A tryptophan on a helix lies at the heart of this site, with an antibody's heavy and light chains both reaching in to meet it. It belongs to a superfamily II DNA helicase from Mycobacteriales, of which our target may be a single domain. All the structures and binding effects we discuss are computed, and none has been measured.

Here is the target: MAEVFVIDRILTKPGQTRRFVDRYLAEYAPGARERGMTLQNVLVSPPIWFDDQSNTVTITWSLPSPLAWWQMTWQGRPDATVGQWWSAIDELVVERTRSVAAAAHDVDALCGEATDV

And here is the starting antibody Fv: VH: EVQLVESGGGLVQPGGSLRLSCAASGFTISDYIIHWVRQAPGKGLEWVAKIEVAKNEKYYADSVKGRFTISADTSKNTAYLQMNSLRAEDTAVYYCSRQRVILLGLYFAYWGQGTLVTVSS VL: DIQMTQSPSSLSASVGDRVTITCRASQDIDNELAWYQQKPGKAPKLLIYSASRLHSGVPSRFSGSRSGTDFTLTISSLQPEDFATYYCQQYYNYPPFTFGQGTKVEIK

Co-folded model of the target and the binder:
Amino acid sequence: MAEVFVIDRILTKPGQTRRFVDRYLAEYAPGARERGMTLQNVLVSPPIWFDDQSNTVTITWSLPSPLAWWQMTWQGRPDATVGQWWSAIDELVVERTRSVAAAAHDVDALCGEATDV
Amino acid sequence: EVQLVESGGGLVQPGGSLRLSCAASGFTISDYIIHWVRQAPGKGLEWVAKIEVAKNEKYYADSVKGRFTISADTSKNTAYLQMNSLRAEDTAVYYCSRQRVILLGLYFAYWGQGTLVTVSS
Amino acid sequence: DIQMTQSPSSLSASVGDRVTITCRASQDIDNELAWYQQKPGKAPKLLIYSASRLHSGVPSRFSGSRSGTDFTLTISSLQPEDFATYYCQQYYNYPPFTFGQGTKVEIK
């Protein structure tokens, strides 16, 4: 069973990085855990709480399988409170992306046309 | 060889009930998600219900909620669709299908031959 | 629910023709779309998933593409066995999965 990763990359507005991280962990993370995600790390780059500059925040979550990823996704997409949270937090954000990843050695098994046995 | 075989279709009056069976072979249904998809005569495909067999989690289309119940018996490797309070618009060929889930894809690769349900007075 | 609108509803073509079928989603569905082929009296057969990825055993004359919410199935050179009805299906917002109404490809 191959792990799947969800990676949030956030470019924060100048001076807003600590506030973003605090709200992400207090407000977003509990629901994300309820949808089956496990928090792996929260990284701030550069590792300085600027008063007047932006940071990139990289948050990595894991799920134990592709099915767990689909189950998480189907819970979150119709949940208006998830979308509302992201819309609200955008006041602290310049741009954000979410990507899905896997270990390179798992890619053929996870994303290719596998024989269904 | 992966196979799904539907049975239990037939003619029934409005308000009646039928139970459809989906017998699986070549795989263990407890490891998969089983769906029912129907097709009214001369019409397109409509998703009806699914069961995540391992978790016994069930989901239904709005058109059948409260009337249909999907279930599975892992000892018989068979999924079921109990259809109650049948209406004329439930007339269709009913297919069961096994869902394949990969990270970039979710699809119905394996289908049974279908069983016809006719609801008519 | 996400509505999938196929066009045309039917078309007539000759063996060797290039055939194009379009499916439009009522909202963004990313690449989460599959194409199926169905012959009379038979269950649907998966052709393409993830908008453009060919299912195992499907001939390379079939291809899929996406432009925004418009998805296209193309048969580059129609063969006698390709006369069938084709359906698109979204799996972005589930449940329910929703299918297009179908496109019948007939012999000219």
């Amino acid at each position: 069973m191959a792990e799947v990763f969800v990676i949030d990359r956030i470019l924060t507005k100048p001076g807003q990085t600590r506030r973003f991280v605090d709200r992400y962990l207090a407000e977003y993370a509990p629901g994300a855990r309820e949808r089956g995600m496990t928090l792996q790390n929260v990284l701030v780059s550069p590792p300085i709480w600027f008063d007047d500059q932006s940071n990139t925040v990289t948050i990595t979550w894991s799920l134990p399988s592709p099915l767990a990823w689909w189950q998480m996704t189907w819970q979150g997409r119709p949940d208006a409170t998830v979308g509302q949270w992201w819309s609200a937090i955008d006041e602290l954000v310049v741009e954000r992306t979410r990507s899905v990843a896997a270990a390179a050695h798992d890619v053929d098994a996870l994303c290719g046309e596998a024989t269904d046995v | 060889e992966v196979q799904l075989v539907e049975s239990g279709g037939g003619l029934v009056q409005p308000g009646g009930s039928l139970r459809l069976s989906c017998a699986a072979s070549g795989f263990t249904i407890s490891d998969y998600i089983i769906h029912w998809v129907r097709q009214a005569p001369g019409k397109g495909l409509e998703w009806v219900a699914k069961i995540e067999v391992a978790k016994n989690e069930k989901y239904y289309a709005d058109s059948v909620k409260g009337r249909f119940t999907i279930s599975a018996d892992t000892s018989k490797n068979t999924a079921y669709l109990q259809m109650n309070s049948l209406r004329a618009e439930d007339t269709a060929v009913y297919y069961c299908s096994r869902q394949r889930v990969i990270l970039l894809g979710l699809y119905f690769a394996y289908w049974g031959q279908g069983t016809l349900v006719t609801v008519s007075s | 629910d996400i509505q999938m609108t196929q066009s045309p509803s039917s078309l007539s073509a000759s063996v060797g023709d290039r055939v194009t079928i379009t499916c439009r989603a009522s909202q963004d569905i990313d690449n989460e779309l599959a194409w199926y082929q169905q012959k009379p009296g038979k269950a649907p057969k998966l052709l393409i998933y993830s908008a453009s990825r060919l299912h195992s055993g499907v001939p390379s004359r079939f291809s899929g593409s996406r432009s925004g919410t418009d998805f296209t199935l193309t048969i580059s050179s129609l063969q006698p066995e390709d006369f069938a009805t084709y359906y698109c299906q979204q799996y972005y917002n589930y449940p329910p999965f929703t299918f297009g109404q179908g496109t019948k490809v007939e012999i000219k």

We number each chain sequentially, without an antibody numbering scheme. The tryptophan is the target's W70. Heavy-chain CDR-H3 lays a largely hydrophobic stretch against it and its neighbors, while light-chain E32 and Y91 pack on it too. Heavy-chain R98 and R100 form salt bridges with D116 in the target's C-terminal tail. Each variant is built on the current lead and compared with it, beginning with this design.

We start with heavy-chain I102F+L103W and light-chain Y91V, a combination predicted to be deleterious. In the lead, heavy-chain L103 nestles among the target's V4, P66, W69, V100 and C111 and makes a backbone hydrogen bond with L110. Heavy-chain I102 has a backbone hydrogen bond to target W70, which light-chain Y91 also touches. The variant cannot be placed reliably, so its contacts are unknown. Plausibly the larger rings crowd the leucine's niche, while valine covers less of the tryptophan.

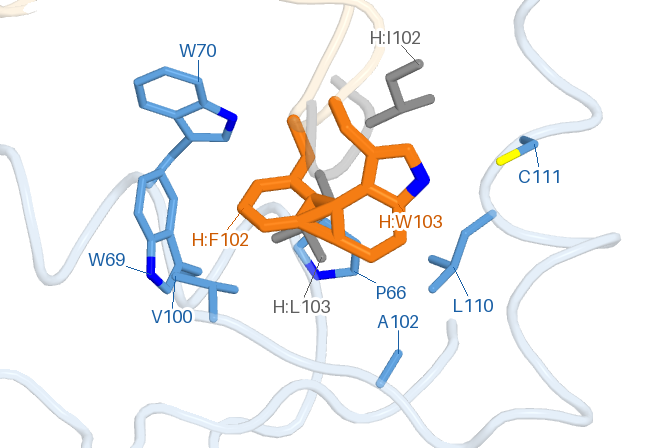
Heavy-chain L103W and I102F near target P66, W69, W70 and L110, with old side chains in gray, new ones in orange and target residues in blue. Throughout, dashed lines are the polar contacts of just the one model drawn; some don't hold up in repeat predictions, and the text doesn't count them.

With heavy-chain V101L+L106A and light-chain E32Y, computed binding goes down. Heavy-chain V101 ordinarily rests on the target's P66 and L67, and heavy-chain L106 on W70 and W74. Light-chain E32, in CDR-L1, forms a salt bridge with target R77. Again the pose is uncertain, but alanine offers less surface to the tryptophans and tyrosine lacks the charge to pair with arginine, so either could contribute.

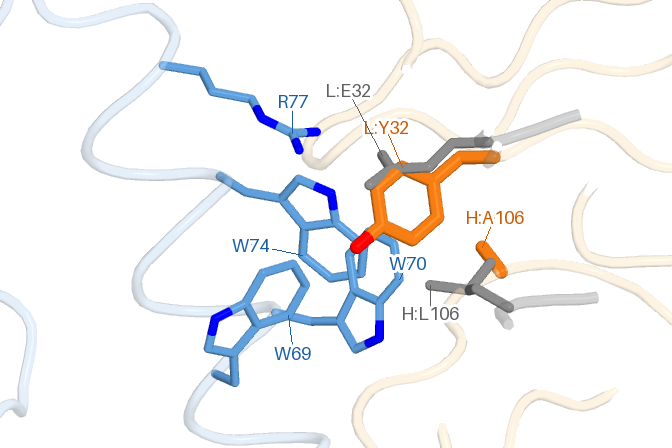
Light-chain E32Y and heavy-chain L106A, overlaid on the earlier design's pose, near target W70, W74 and R77.

Heavy-chain R98E+I102A+G105P is predicted to bind more weakly, and no dependable pose emerges. Glutamate puts a negative charge where arginine paired with the target's D116. Alanine trims the residue whose backbone bonds to target W70, and proline constrains the loop at a glycine that only grazes that tryptophan. Charge repulsion and a distorted CDR-H3 are both reasonable suspects.

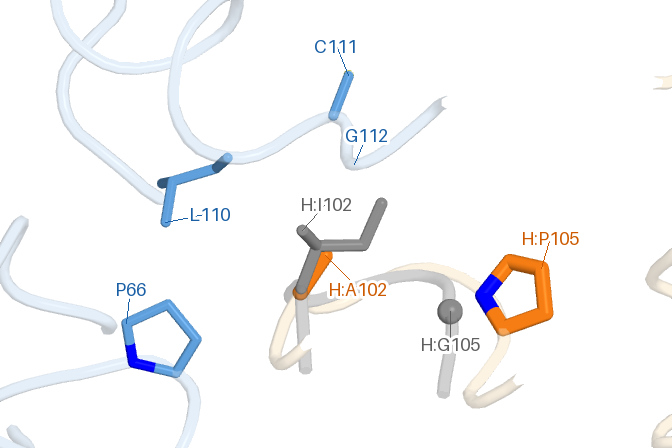
Heavy-chain I102A and G105P beside target P66, L110, C111 and G112.

Heavy-chain R98L+Y107S+Y110R is predicted to be neutral. The salt bridge from R98 and the packing of Y110, both on the target's D116, disappear, as does Y107's faint touch on target E113. None of the replacements makes a lasting contact, but heavy-chain V2, F27 and Y32 now pack on target V117. The tail seems able to find another resting place, which may offset the losses. We keep the starting design.

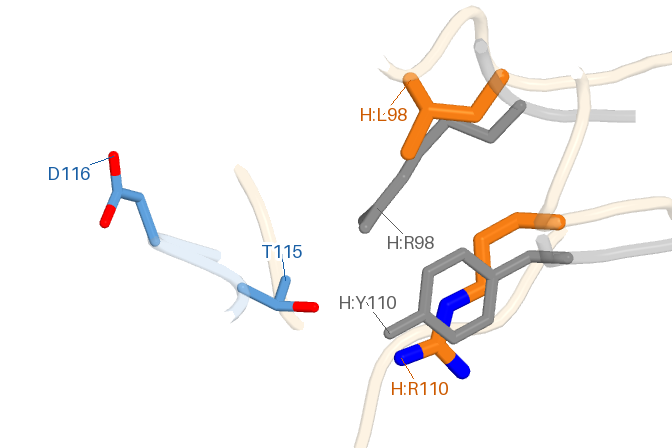
Heavy-chain Y110R and R98L near target T115 and D116.

Light-chain L54K, in CDR-L2, leaves computed binding essentially unchanged. The leucine only brushes the target's E113, and the lysine finds no stable partner. Heavy-chain L104 picks up packing on target W69, with no evident benefit. Position 54 looks peripheral, and the mutation is set aside.

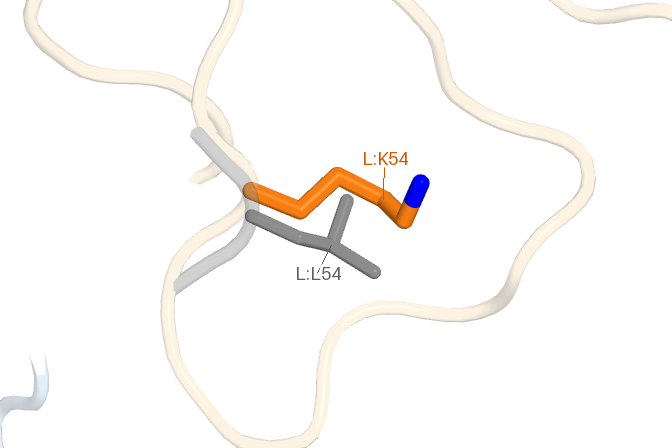
Light-chain L54K, with no target residue close enough to be drawn.

For heavy-chain L103R+Y110R with light-chain Y91K, the predicted effect is deleterious. All three positions become positively charged, and the resulting pose is too uncertain to read. We have seen heavy-chain Y110R in a neutral variant, so suspicion leans toward the other two. Both put charge against nonpolar target surface, in the niche by P66 and W69 and on the face of W70, where shedding water would be costly.

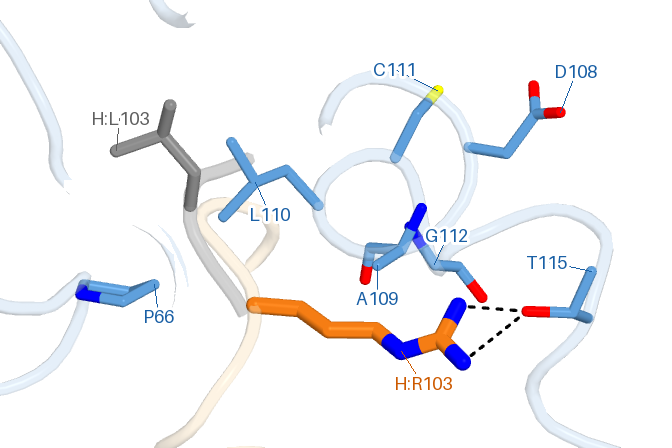
Heavy-chain L103R among target P66, L110, C111 and G112.

Heavy-chain Y32K, in CDR-H1, is predicted to be beneficial. Neither the tyrosine nor the lysine holds a persistent contact with the target, so the contacts do not explain the gain. The position lies near the target's acidic tail, and longer-range electrostatic attraction is one possibility. This variant becomes the current lead.

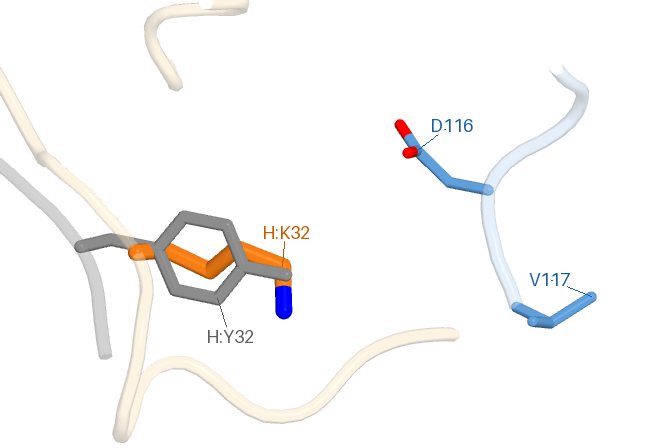
Heavy-chain Y32K near target D116 and V117.

When we combine heavy-chain L103N with light-chain E32R+L54Q, computed binding goes down sharply. There is no trustworthy pose, so we reason from the lead. Asparagine is close to leucine in size, but brings a polar amide into the target's hydrophobic niche. Arginine at light-chain 32 replaces the salt bridge to target R77 with a likely repulsion. Light-chain 54 hardly meets the target and seems the least likely cause.

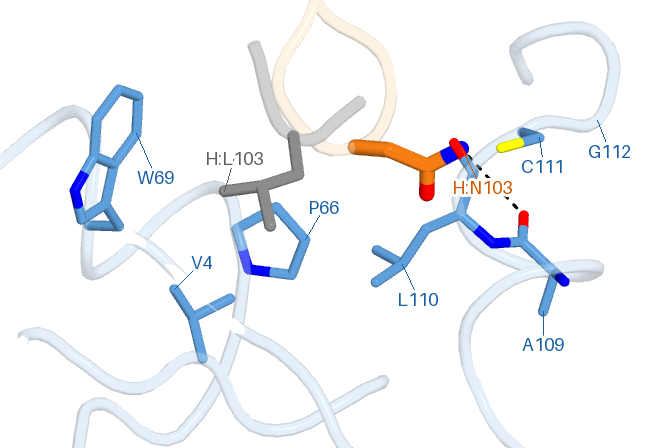
Heavy-chain L103N among target V4, P66, W69 and L110.

The variant carrying heavy-chain V101P and light-chain E32M+R53G is predicted to bind more weakly, and its placement is unresolved. Proline removes a backbone NH and restricts CDR-H3 where valine lay on the target's P66 and L67. Methionine might still cover target W70, but cannot form the salt bridge with R77. Light-chain R53 gives up only a marginal contact with target C111. We cannot apportion the loss, although the acid at light-chain 32 is once more missing.

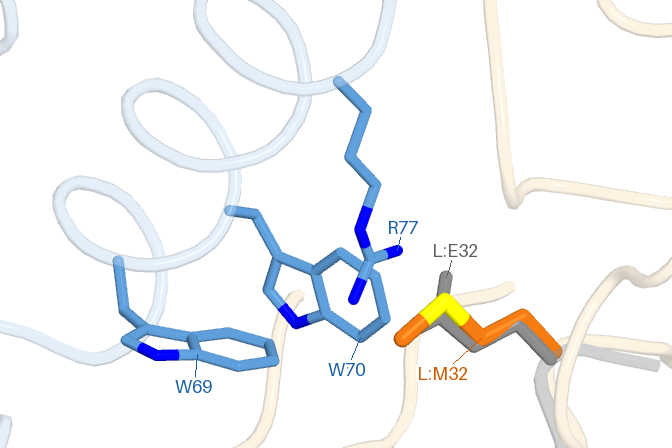
Light-chain E32M beside target W69, W70 and R77.

Heavy-chain E52A+V101I+F108Y makes little difference to predicted binding. Isoleucine keeps the valine's packing on the target's P66 and L67 and extends to W70. Meanwhile, alanine drops the CDR-H2 hydrogen bond to target Q71, and heavy-chain I33 leaves target L67. Neither aromatic residue at 108 engages the target consistently. Gains and losses may cancel, and the current lead stays.

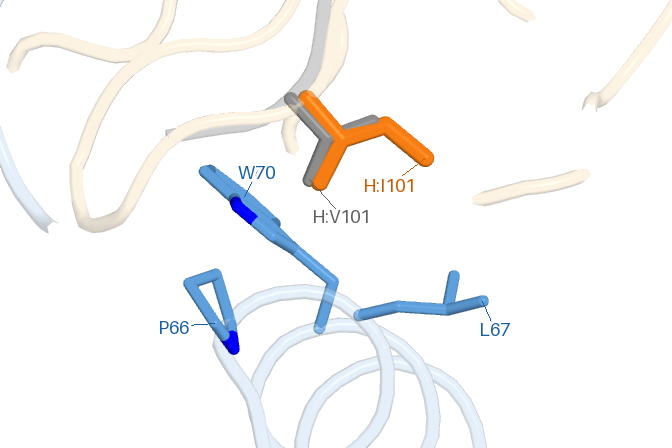
Heavy-chain V101I against target P66, L67 and W70.

With heavy-chain V101I+I102T+L106V, computed binding goes up. Here I101 packs on the target's P66 and L67, as valine did. T102 keeps the backbone hydrogen bond to target W70 but gives up isoleucine's packing on C111, and V106 still covers both target W70 and W74. Light-chain P96 takes over from F97 against that second tryptophan. Such similar contacts offer no clear explanation, though having β-branched residues at all three positions might favor the loop's bound shape. All three mutations enter the current lead.

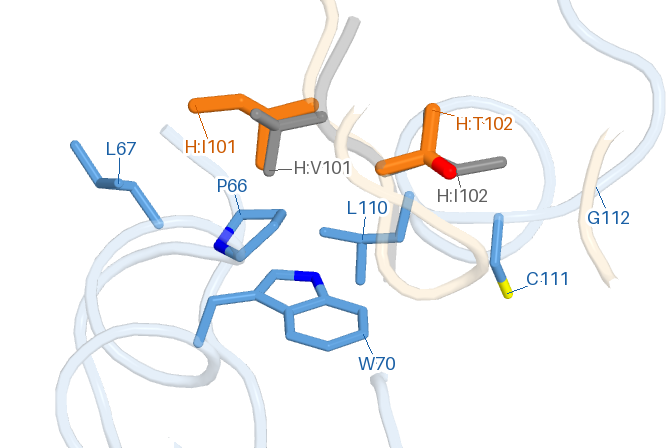
Heavy-chain I102T and V101I near target P66, L67, W70 and C111.

Heavy-chain Q99M with light-chain E32D+F97L is predicted to bind much more tightly. Where glutamine had no regular partner, M99 packs on the target's terminal V117 and shares a backbone hydrogen bond with it. Heavy-chain I33 moves from target L67 to V117, and heavy-chain R98 trades its salt bridge with D116 for packing there and a hydrogen bond to the V117 backbone. Heavy-chain I101 loses touch with target P66.

On the light chain, D32 preserves both the packing on target W70 and the salt bridge with R77, while position 97 has no consistent contact before or after. A better-anchored tail is an attractive explanation, but we cannot credit any one mutation. We carry all three forward in the current lead.

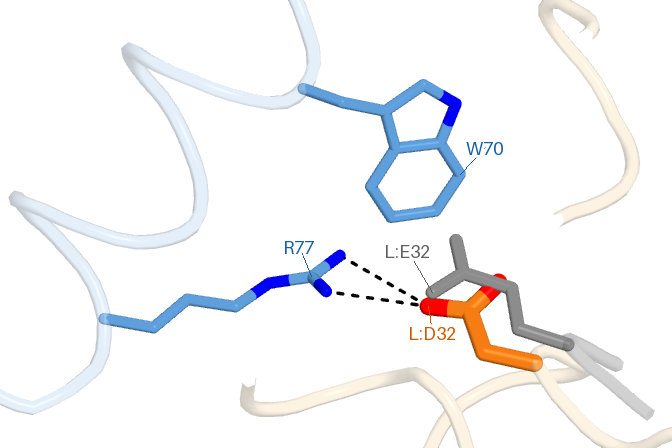
Light-chain E32D beside target W70 and R77.

Heavy-chain R98V with light-chain D32V+Y92F is predicted to be strongly deleterious. Light-chain V32 still touches the target's W70 but loses the salt bridge with R77. Light-chain F92 stays packed on that arginine, while its backbone hydrogen bond switches from target R77 to W74. Heavy-chain V98 loses the arginine's hold on the tail, and the pose shifts. Heavy-chain M99 and I33 release target V117, I33 returns to L67, and heavy-chain R100 bonds to the backbone of target G112 and E113. An earlier variant tolerated losing R98, so any importance it has here probably depends on the tail's new arrangement.

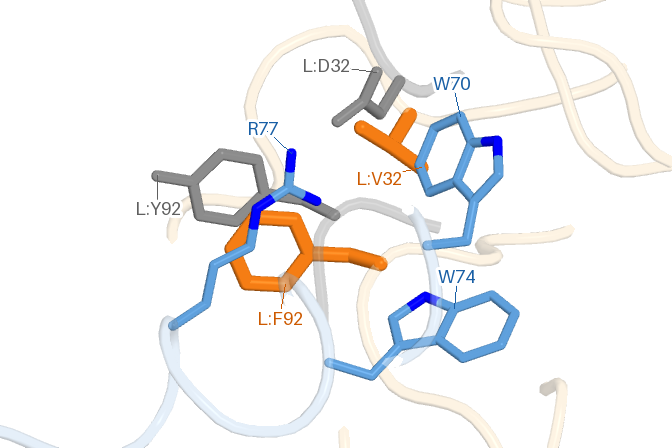
Light-chain Y92F and D32V near target W70, W74 and R77.

Light-chain Y91H, in CDR-L3, is predicted to bind more weakly. Histidine keeps the tyrosine's packing on the target's W70 and its backbone hydrogen bond to W74. The losses appear at heavy-chain L103, which no longer hydrogen-bonds through the backbone to target W70 or packs on L110. Perhaps the larger, less polar tyrosine ring helps seat CDR-H3 against the helix. The current lead keeps its tyrosine.

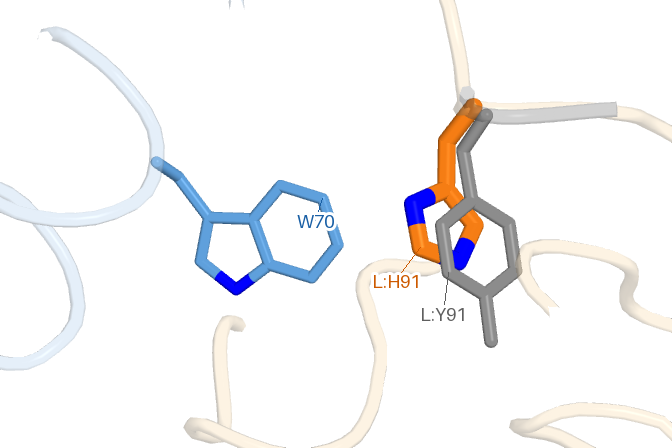
Light-chain Y91H beside target W70.

Our best design therefore carries heavy-chain Y32K+Q99M+V101I+I102T+L106V and light-chain E32D+F97L. It is predicted to bind much more tightly than the starting antibody, with a confidently modelled interface.

Here is its sequence: VH: EVQLVESGGGLVQPGGSLRLSCAASGFTISDKIIHWVRQAPGKGLEWVAKIEVAKNEKYYADSVKGRFTISADTSKNTAYLQMNSLRAEDTAVYYCSRMRITLLGVYFAYWGQGTLVTVSS VL: DIQMTQSPSSLSASVGDRVTITCRASQDIDNDLAWYQQKPGKAPKLLIYSASRLHSGVPSRFSGSRSGTDFTLTISSLQPEDFATYYCQQYYNYPPLTFGQGTKVEIK

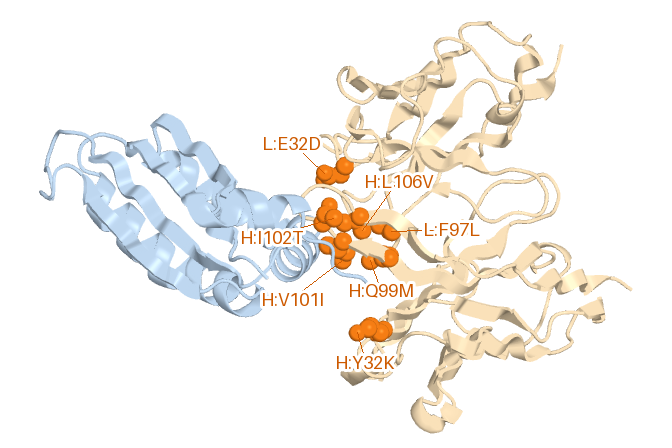
The whole final complex, with the target in pale blue, the binder in pale orange and side chains that differ from the start as orange spheres.

So what does this target want? The predictions favor hydrophobic cover for its W70 and W74, supplied by heavy-chain I101 and V106 and light-chain Y91 and Y94, with heavy-chain T102 providing a backbone hydrogen bond to W70. They favor leucine at heavy-chain 103, among the target's V4, P66, W69 and L110, and an acid at light-chain 32, facing target R77. For the tail, they favor heavy-chain M99 and I33 against the target's V117, R98, R100 and Y110 around D116, and lysine nearby at heavy-chain 32.

They argue against histidine at light-chain 91. More tentatively, because these mutations came in groups, they discourage valine or lysine there, bulky or polar residues at heavy-chain 103, proline at heavy-chain 101 or 105, and removing the negative charge at light-chain 32.